# Tuning a nanobody against N-acetylglucosamine kinase

The target is N-acetylglucosamine kinase from Sphingobacterium.

Target sequence: MQPSNHGNGYVLGDEGSGAWFGKKLITLFLYGRLPKDLSENFAENYRITKEIVIKNVYQKERPNAYLASFAPFLSANITHPFIDEIIRSGFEEYVQTCVLTYQNYQDYECHFVGSIAYYLDLILRDVCNGYNIKIGKILKSPINELFDFVIEREKSSLINF

Starting nanobody, numbered sequentially along the chain: QVQLQESGGGLVQAGGSLRLSCAASGSSSKIGNVGWYRQAPGKQRELVAVIIDEIGRYADSVKGRFTISRDNAKNTVYLQMDSLRPEDTAVYYCNAALNGGDGNVYWGQGTQVTVSS

The two are predicted to dock like this:
Amino acid sequence: MQPSNHGNGYVLGDEGSGAWFGKKLITLFLYGRLPKDLSENFAENYRITKEIVIKNVYQKERPNAYLASFAPFLSANITHPFIDEIIRSGFEEYVQTCVLTYQNYQDYECHFVGSIAYYLDLILRDVCNGYNIKIGKILKSPINELFDFVIEREKSSLINF
Amino acid sequence: QVQLQESGGGLVQAGGSLRLSCAASGSSSKIGNVGWYRQAPGKQRELVAVIIDEIGRYADSVKGRFTISRDNAKNTVYLQMDSLRPEDTAVYYCNAALNGGDGNVYWGQGTQVTVSS
Repeated sequence: MQPSNHGNGYVLGDEGSGAWFGKKLITLFLYGRLPKDLSENFAENYRITKEIVIKNVYQKERPNAYLASFAPFLSANITHPFIDEIIRSGFEEYVQTCVLTYQNYQDYECHFVGSIAYYLDLILRDVCNGYNIKIGKILKSPINELFDFVIEREKSSLINF
Repeated sequence: QVQLQESGGGLVQAGGSLRLSCAASGSSSKIGNVGWYRQAPGKQRELVAVIIDEIGRYADSVKGRFTISRDNAKNTVYLQMDSLRPEDTAVYYCNAALNGGDGNVYWGQGTQVTVSS
């Protein structure tokens, strides 16, 4: 997926980000790499075995939706230092891959679409501020909010991922 | 232009209470989501409380003792700190986005909290 640069900025979707974060959490949990308090909390909220994960991921019809379903654990535990680092690292990788590759990125607003950006916006904004990335709108729901956004803003280019 | 200012810090005995305030100046924009961080000498900055979508969340080290709240009429966010301990000694910073602002997150200058035993 690639941002479009028309008019006032870029639009970045985050549906793949939910799957990325979900995969990260599940992997850390199954390999015993989560801190004990997070591991116990994760086990209480989700019924996960290695067998169940393999089945849902390898059936292929909706592996990204399955993985993304674990992302709400991030916002629920955002004050935990380990979770904070997971979120920051993920956003830094995303902006380095998708934003900083454009030479004039600082001249345009970046608009984000999706629940990951919406619920983790303080960390996203802090990461973007560290790279001098101008954030415009962060939209939770791409269909309805995208329509209202276009009507209210002049000449923005939007790409829904 | 826009500045966040923390206030309410000071010296307090263990077991005491303080209420920190975070207010925005230089704009009519409302404070959106807010995080309270603290940093003790020689330690990394840690997030101790946050409001996201009007839900407060707390680090385990302060859960049950700290309460984050908002007064929209005053455009101010508070951190009520009860049952203070010497390990709560730190500079406390608020970190906030402004609704309808320029999309940035802002940091305050910090307010010192010192808890004596």

Every structure and binding outcome here is a computed prediction, with no laboratory measurement behind it.

## Round 1

Q: What does A96P+D102S do in the nanobody's CDR3 loop?

A: The pair is predicted to bind much more weakly than the starting design, our first reference. Binder Ala96 and Asp102 only graze target Leu122 and Ile135, respectively, yet the variant has no reliable bound position. Proline may distort the loop's base, but the two effects cannot be separated. Both mutations are dropped.

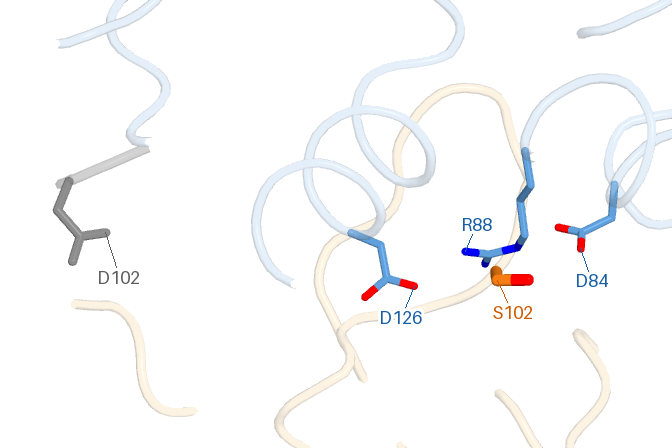
D102S overlaid on the reference pose, with the old side chain gray, the new one orange, and target Asp84, Arg88 and Asp126 blue. These views use one predicted model apiece and draw its polar contacts as dashes; a bond that most other predictions lack is treated as absent in the text.

## Round 2

Q: How does V105R, later in CDR3, fare?

A: Predicted binding is weaker, so valine stays. Binder Val105 rests against target Arg125 and Asp126, while the arginine variant cannot be placed with confidence. A long, positive side chain may be unwelcome beside Arg125.

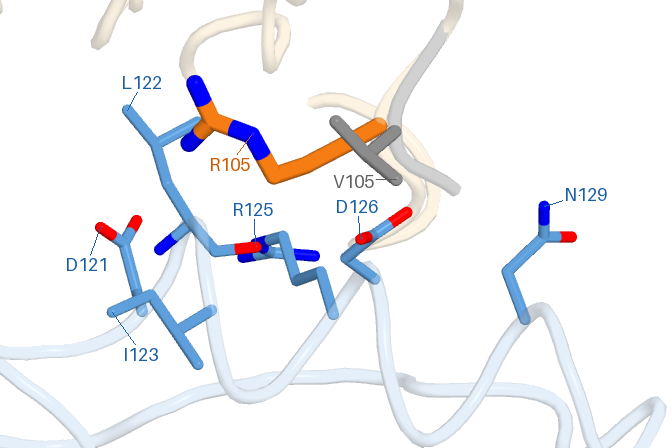
V105R overlaid on the reference pose, near target Arg125, Asp126 and Asn129.

## Round 3

Q: What happens with D53M in CDR2?

A: The variant is predicted to bind much more weakly and is discarded. Binder Asp53 lies against target Tyr119, and with methionine no convincing complex emerges. This spot may prefer a polar side chain.

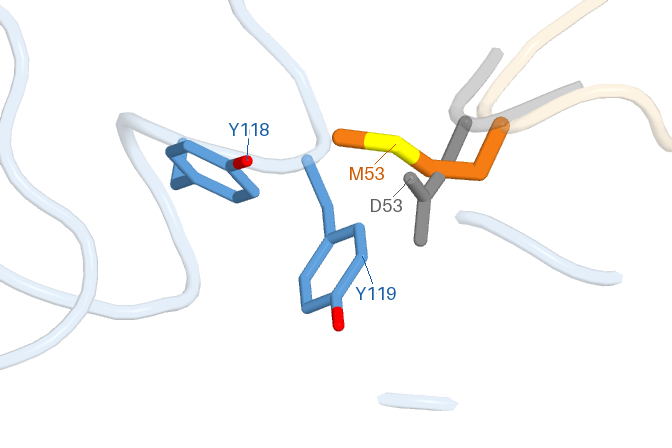
D53M beside target Tyr118 and Tyr119.

## Round 4

Q: And I52Y, one residue earlier?

A: The model predicts weaker binding, leaving the reference unchanged. Binder Ile52 nestles against target Ile78 and Tyr119, a natural setting for a hydrophobic side chain. The variant's placement is uncertain, perhaps because tyrosine is too bulky here.

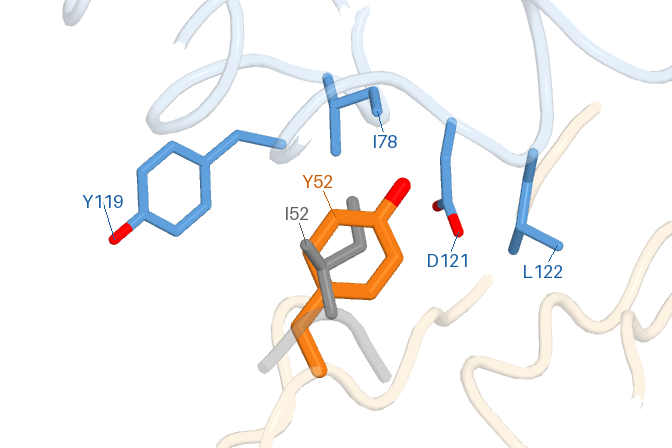
I52Y with target Ile78, Tyr119, Asp121 and Leu122.

## Round 5

Q: What is the effect of N33L in CDR1?

A: Much weaker binding is predicted, and asparagine stays. Binder Asn33 hydrogen-bonds to target Asp121 and leans on Leu122. Leucine is similar in size, but its side chain cannot make that bond, which may explain why the variant finds no dependable pose.

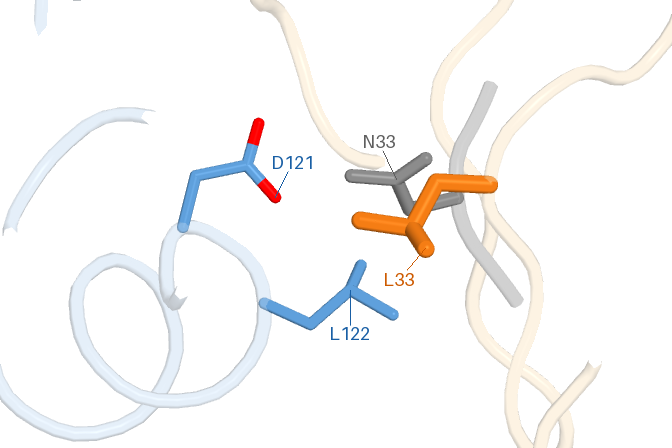
N33L next to target Asp121 and Leu122.

## Round 6

Q: Back in CDR3, what does V105S do?

A: This variant is predicted to bind more tightly and becomes the reference. Binder Ser105 gives up valine's contact with target Asp126 but stays against Arg125, and it hydrogen-bonds to target Asn129 through both backbone and side chain. A small hydroxyl group seems to suit this polar stretch of helix better than valine or arginine.

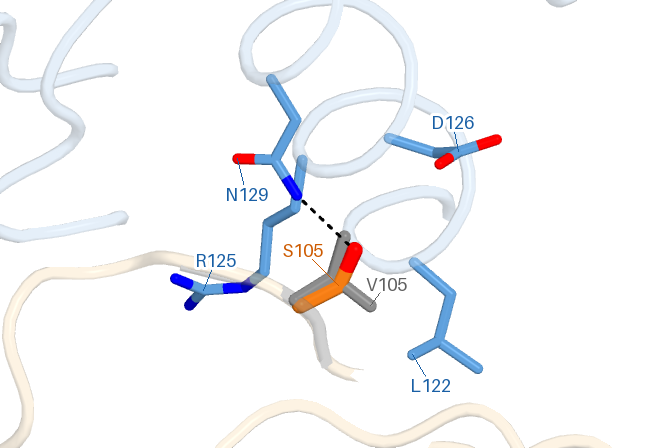
V105S with target Leu122, Arg125, Asp126 and Asn129.

## Round 7

Q: How about the neighboring mutation N104L?

A: It is predicted to bind more weakly and is set aside. Both asparagine and leucine at binder position 104 only brush target Arg125 and Asn129, so the contacts do not explain the loss.

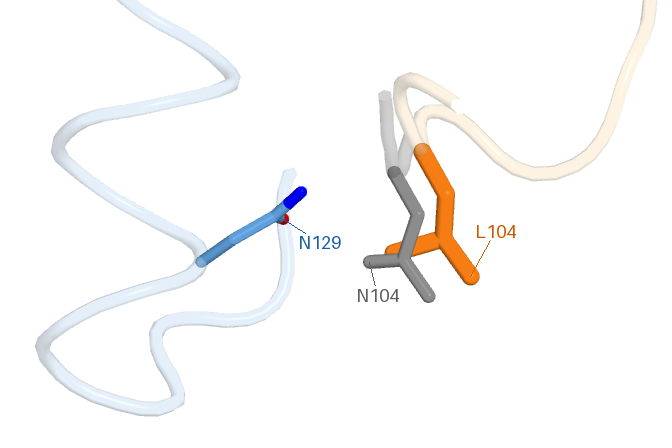
N104L near target Asn129.

## Round 8

Q: What comes of N95Y+A96T at the base of CDR3?

A: Predicted binding is about the same, and neither mutation is kept. Binder Asn95 hardly reaches target Leu122, whereas Tyr95 presses against Leu122 and Asp126 and hydrogen-bonds to the latter's backbone. Binder Thr96, like alanine, only skims Leu122. Meanwhile, binder Asp53 loses its contact with target Tyr119, so gains and losses may cancel.

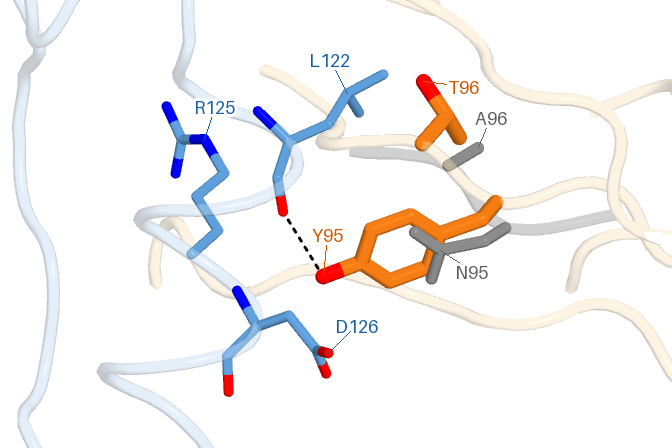
N95Y+A96T with target Leu122, Arg125 and Asp126.

## Round 9

Q: What does N104P do to the design?

A: Tighter binding is predicted, so N104P joins V105S in the reference. Binder Pro104 itself only grazes target Arg125, Asn129 and Ile135. Nearby, binder Asp102 gains a salt bridge to target Lys137, and the backbone of binder Gly101 hydrogen-bonds to Arg125. In the framework, Leu47 picks up contact with target Ile78. Proline restricts the backbone in a way asparagine and leucine do not, and may hold CDR3 in a favorable shape.

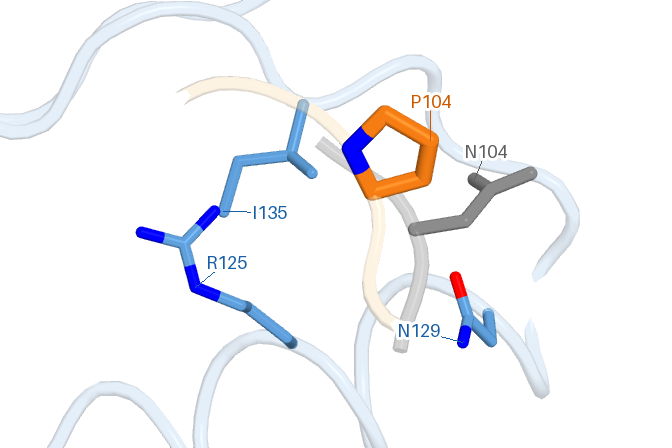
N104P with target Arg125, Asn129 and Ile135.

## Round 10

Q: How does R57Y in CDR2 compare?

A: Modelled binding is essentially unchanged, and arginine stays. Binder Tyr57 still lies against target Ser75 and Ala76 but lacks arginine's hydrogen bond to the Ser75 backbone. Binder Gly103 switches backbone partners from target Gly136 to Ile135, while binder Leu47 loses target Ile78 and binder Ser105 loses its side-chain bond to target Asn129. The preserved packing may be what matters most at position 57.

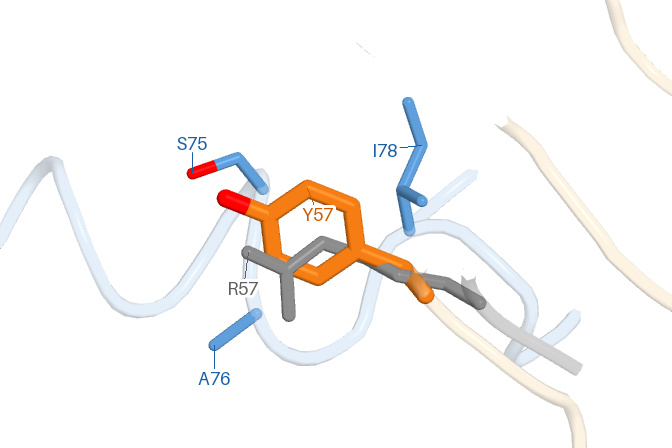
R57Y beside target Ser75, Ala76 and Ile78.

## Round 11

Q: What about S105R in CDR3?

A: The variant is predicted to bind much more weakly, so serine remains. Binder Arg105 forms a salt bridge with target Asp121 and contacts Leu122 and Arg125. However, it forfeits serine's bonds to target Asn129 and puts positive charge beside Arg125. Elsewhere, binder Asp53 gains a hydrogen bond to target Tyr119, but binder Asn33 and Leu47 lose their packing against target Leu122 and Ile78, respectively. Repulsion and lost contacts probably outweigh the salt bridge.

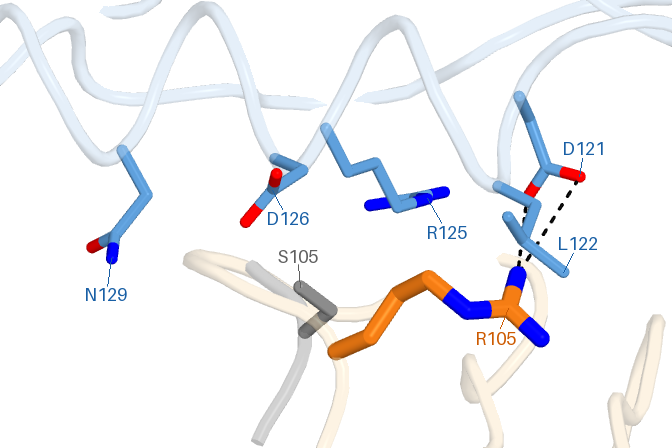
S105R with target Asp121, Leu122, Arg125 and Asn129.

## Round 12

Q: What follows from G103F in the same loop?

A: Predicted binding is far weaker, and the mutation is dropped. Binder Gly103 uses its backbone to hydrogen-bond with target Arg125 and the backbone of Gly136. Phenylalanine yields no trustworthy pose, suggesting that this close approach needs glycine's small size or flexibility.

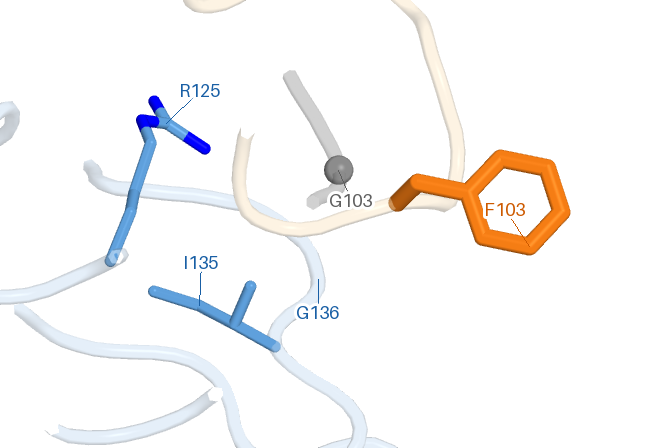
G103F overlaid on the reference pose, with target Arg125, Ile135 and Gly136.

## Round 13

Q: How does Y58N in CDR2 turn out?

A: It is predicted to bind more weakly, so tyrosine stays. Binder residue 58 keeps its backbone hydrogen bond to target Thr79. Yet binder Leu47 loses contact with target Ile78, and binder Ser105 loses its side-chain bond to target Asn129. The ring may support the interface indirectly.

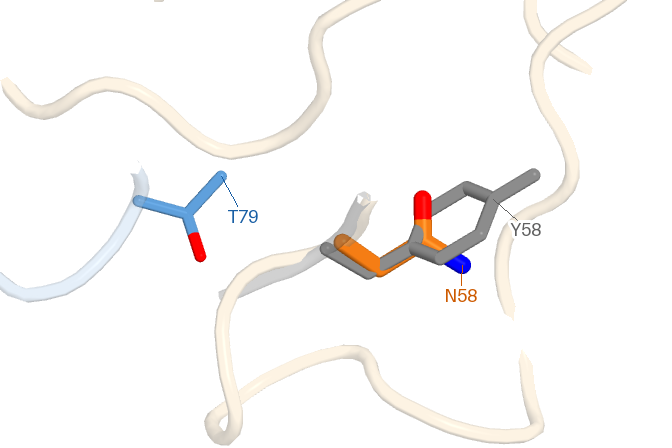
Y58N next to target Thr79.

## Round 14

Q: What does A96K do in CDR3?

A: Much weaker binding is predicted, and the reference stands. Binder Ala96 scarcely meets target Leu122, but with lysine the complex cannot be modelled confidently. Since the earlier pair containing threonine is tolerated and the pair containing proline is not, this position may need a compact residue that preserves the loop's base.

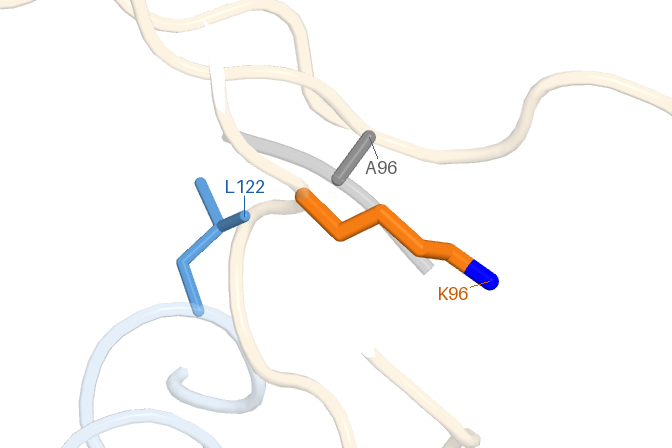
A96K overlaid on the reference pose, near target Leu122.

## Round 15

Q: What is the result of D53H+G56P in CDR2?

A: The pair is predicted to bind more tightly, and both mutations enter the reference. Binder Asp53 by now hydrogen-bonds to target Tyr118. His53 does too, while also bonding to that residue's backbone and packing against it. Binder position 56 has no steady target contact before or after. Elsewhere, binder Tyr37 and Trp107 gain hydrogen bonds to target Arg88 and Asp126, respectively, and binder Arg57 reaches target Ile78.

Histidine offers a ring along with the polar groups methionine lacks, and proline may stiffen the loop, but neither mutation can be credited alone.

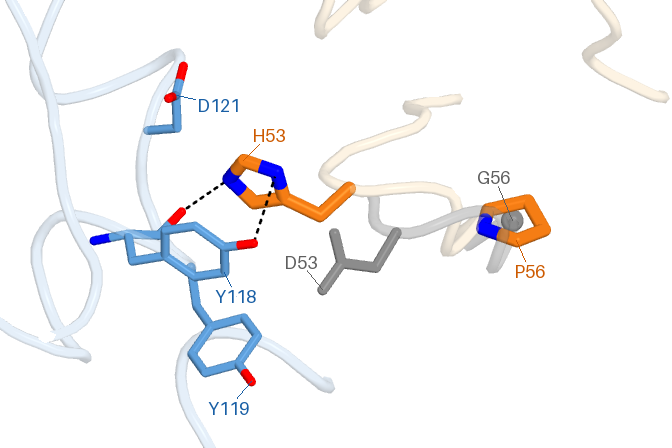
D53H+G56P with target Tyr118, Tyr119 and Asp121.

## Round 16

Q: How does I52Y fare in this altered CDR2?

A: It is predicted to bind much more weakly and is discarded. Binder Ile52 contacts target Tyr119, while Tyr52 also reaches target Ile78, Leu120 and Leu122 and hydrogen-bonds to the Leu122 backbone. However, binder Asn33 and Arg57 lose their packing against target Asp121 and Ile78, respectively. The larger ring may gain its contacts by displacing its neighbors, consistent with round 4.

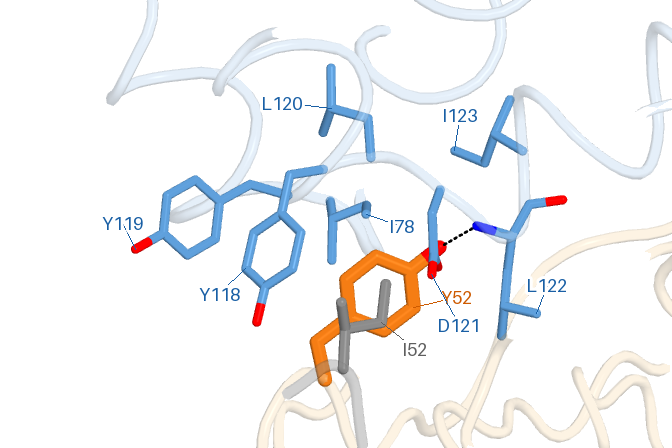
I52Y among target Ile78, Tyr119, Leu120 and Leu122.

## The final design

The best design comes from round 15 and carries D53H+G56P+N104P+V105S. It is predicted to bind much more tightly than the starting nanobody, with a confidently modelled interface.

Final sequence: QVQLQESGGGLVQAGGSLRLSCAASGSSSKIGNVGWYRQAPGKQRELVAVIIHEIPRYADSVKGRFTISRDNAKNTVYLQMDSLRPEDTAVYYCNAALNGGDGPSYWGQGTQVTVSS

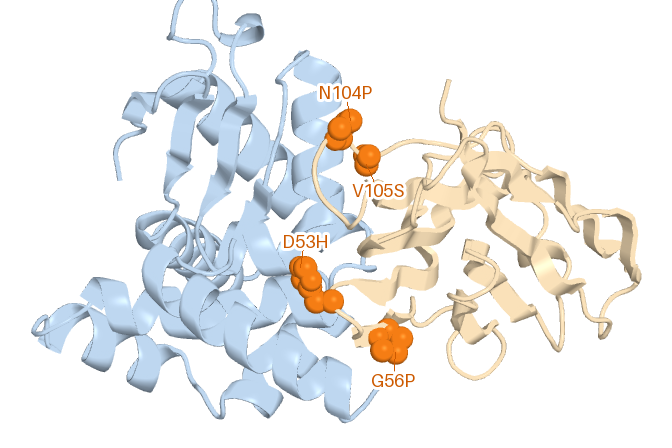
The final complex, with the target pale blue, the binder pale orange, and side chains that differ from the start as orange spheres.

## What this target wants

Along the target's Tyr118 to Asn129 stretch, the predictions favor well-placed hydrogen bonds: binder Asn33 to Asp121, a small polar Ser105 to Asn129, and His53, tested only with Pro56, to Tyr118. Against target Tyr119, they prefer binder Ile52 to a bulkier tyrosine.

In CDR3, they favor Gly103 and Pro104, which appear to position the backbone against target Arg125 and Gly136 and bring binder Asp102 to target Lys137. Binder Leu47 and residues 57 to 59 cover the target's Ser75 to Thr79 patch, with arginine or tyrosine tolerated at 57 and tyrosine preferred to asparagine at 58. Framework residues Tyr37, Arg45 and Trp107 add polar contacts, though no round tests them.

The predictions disfavor arginine at binder position 105, leucine at 33 or 104, methionine at 53, lysine at 96 and phenylalanine at 103. Extra contacts from a larger side chain seem to help little when they cost the interface its existing ones.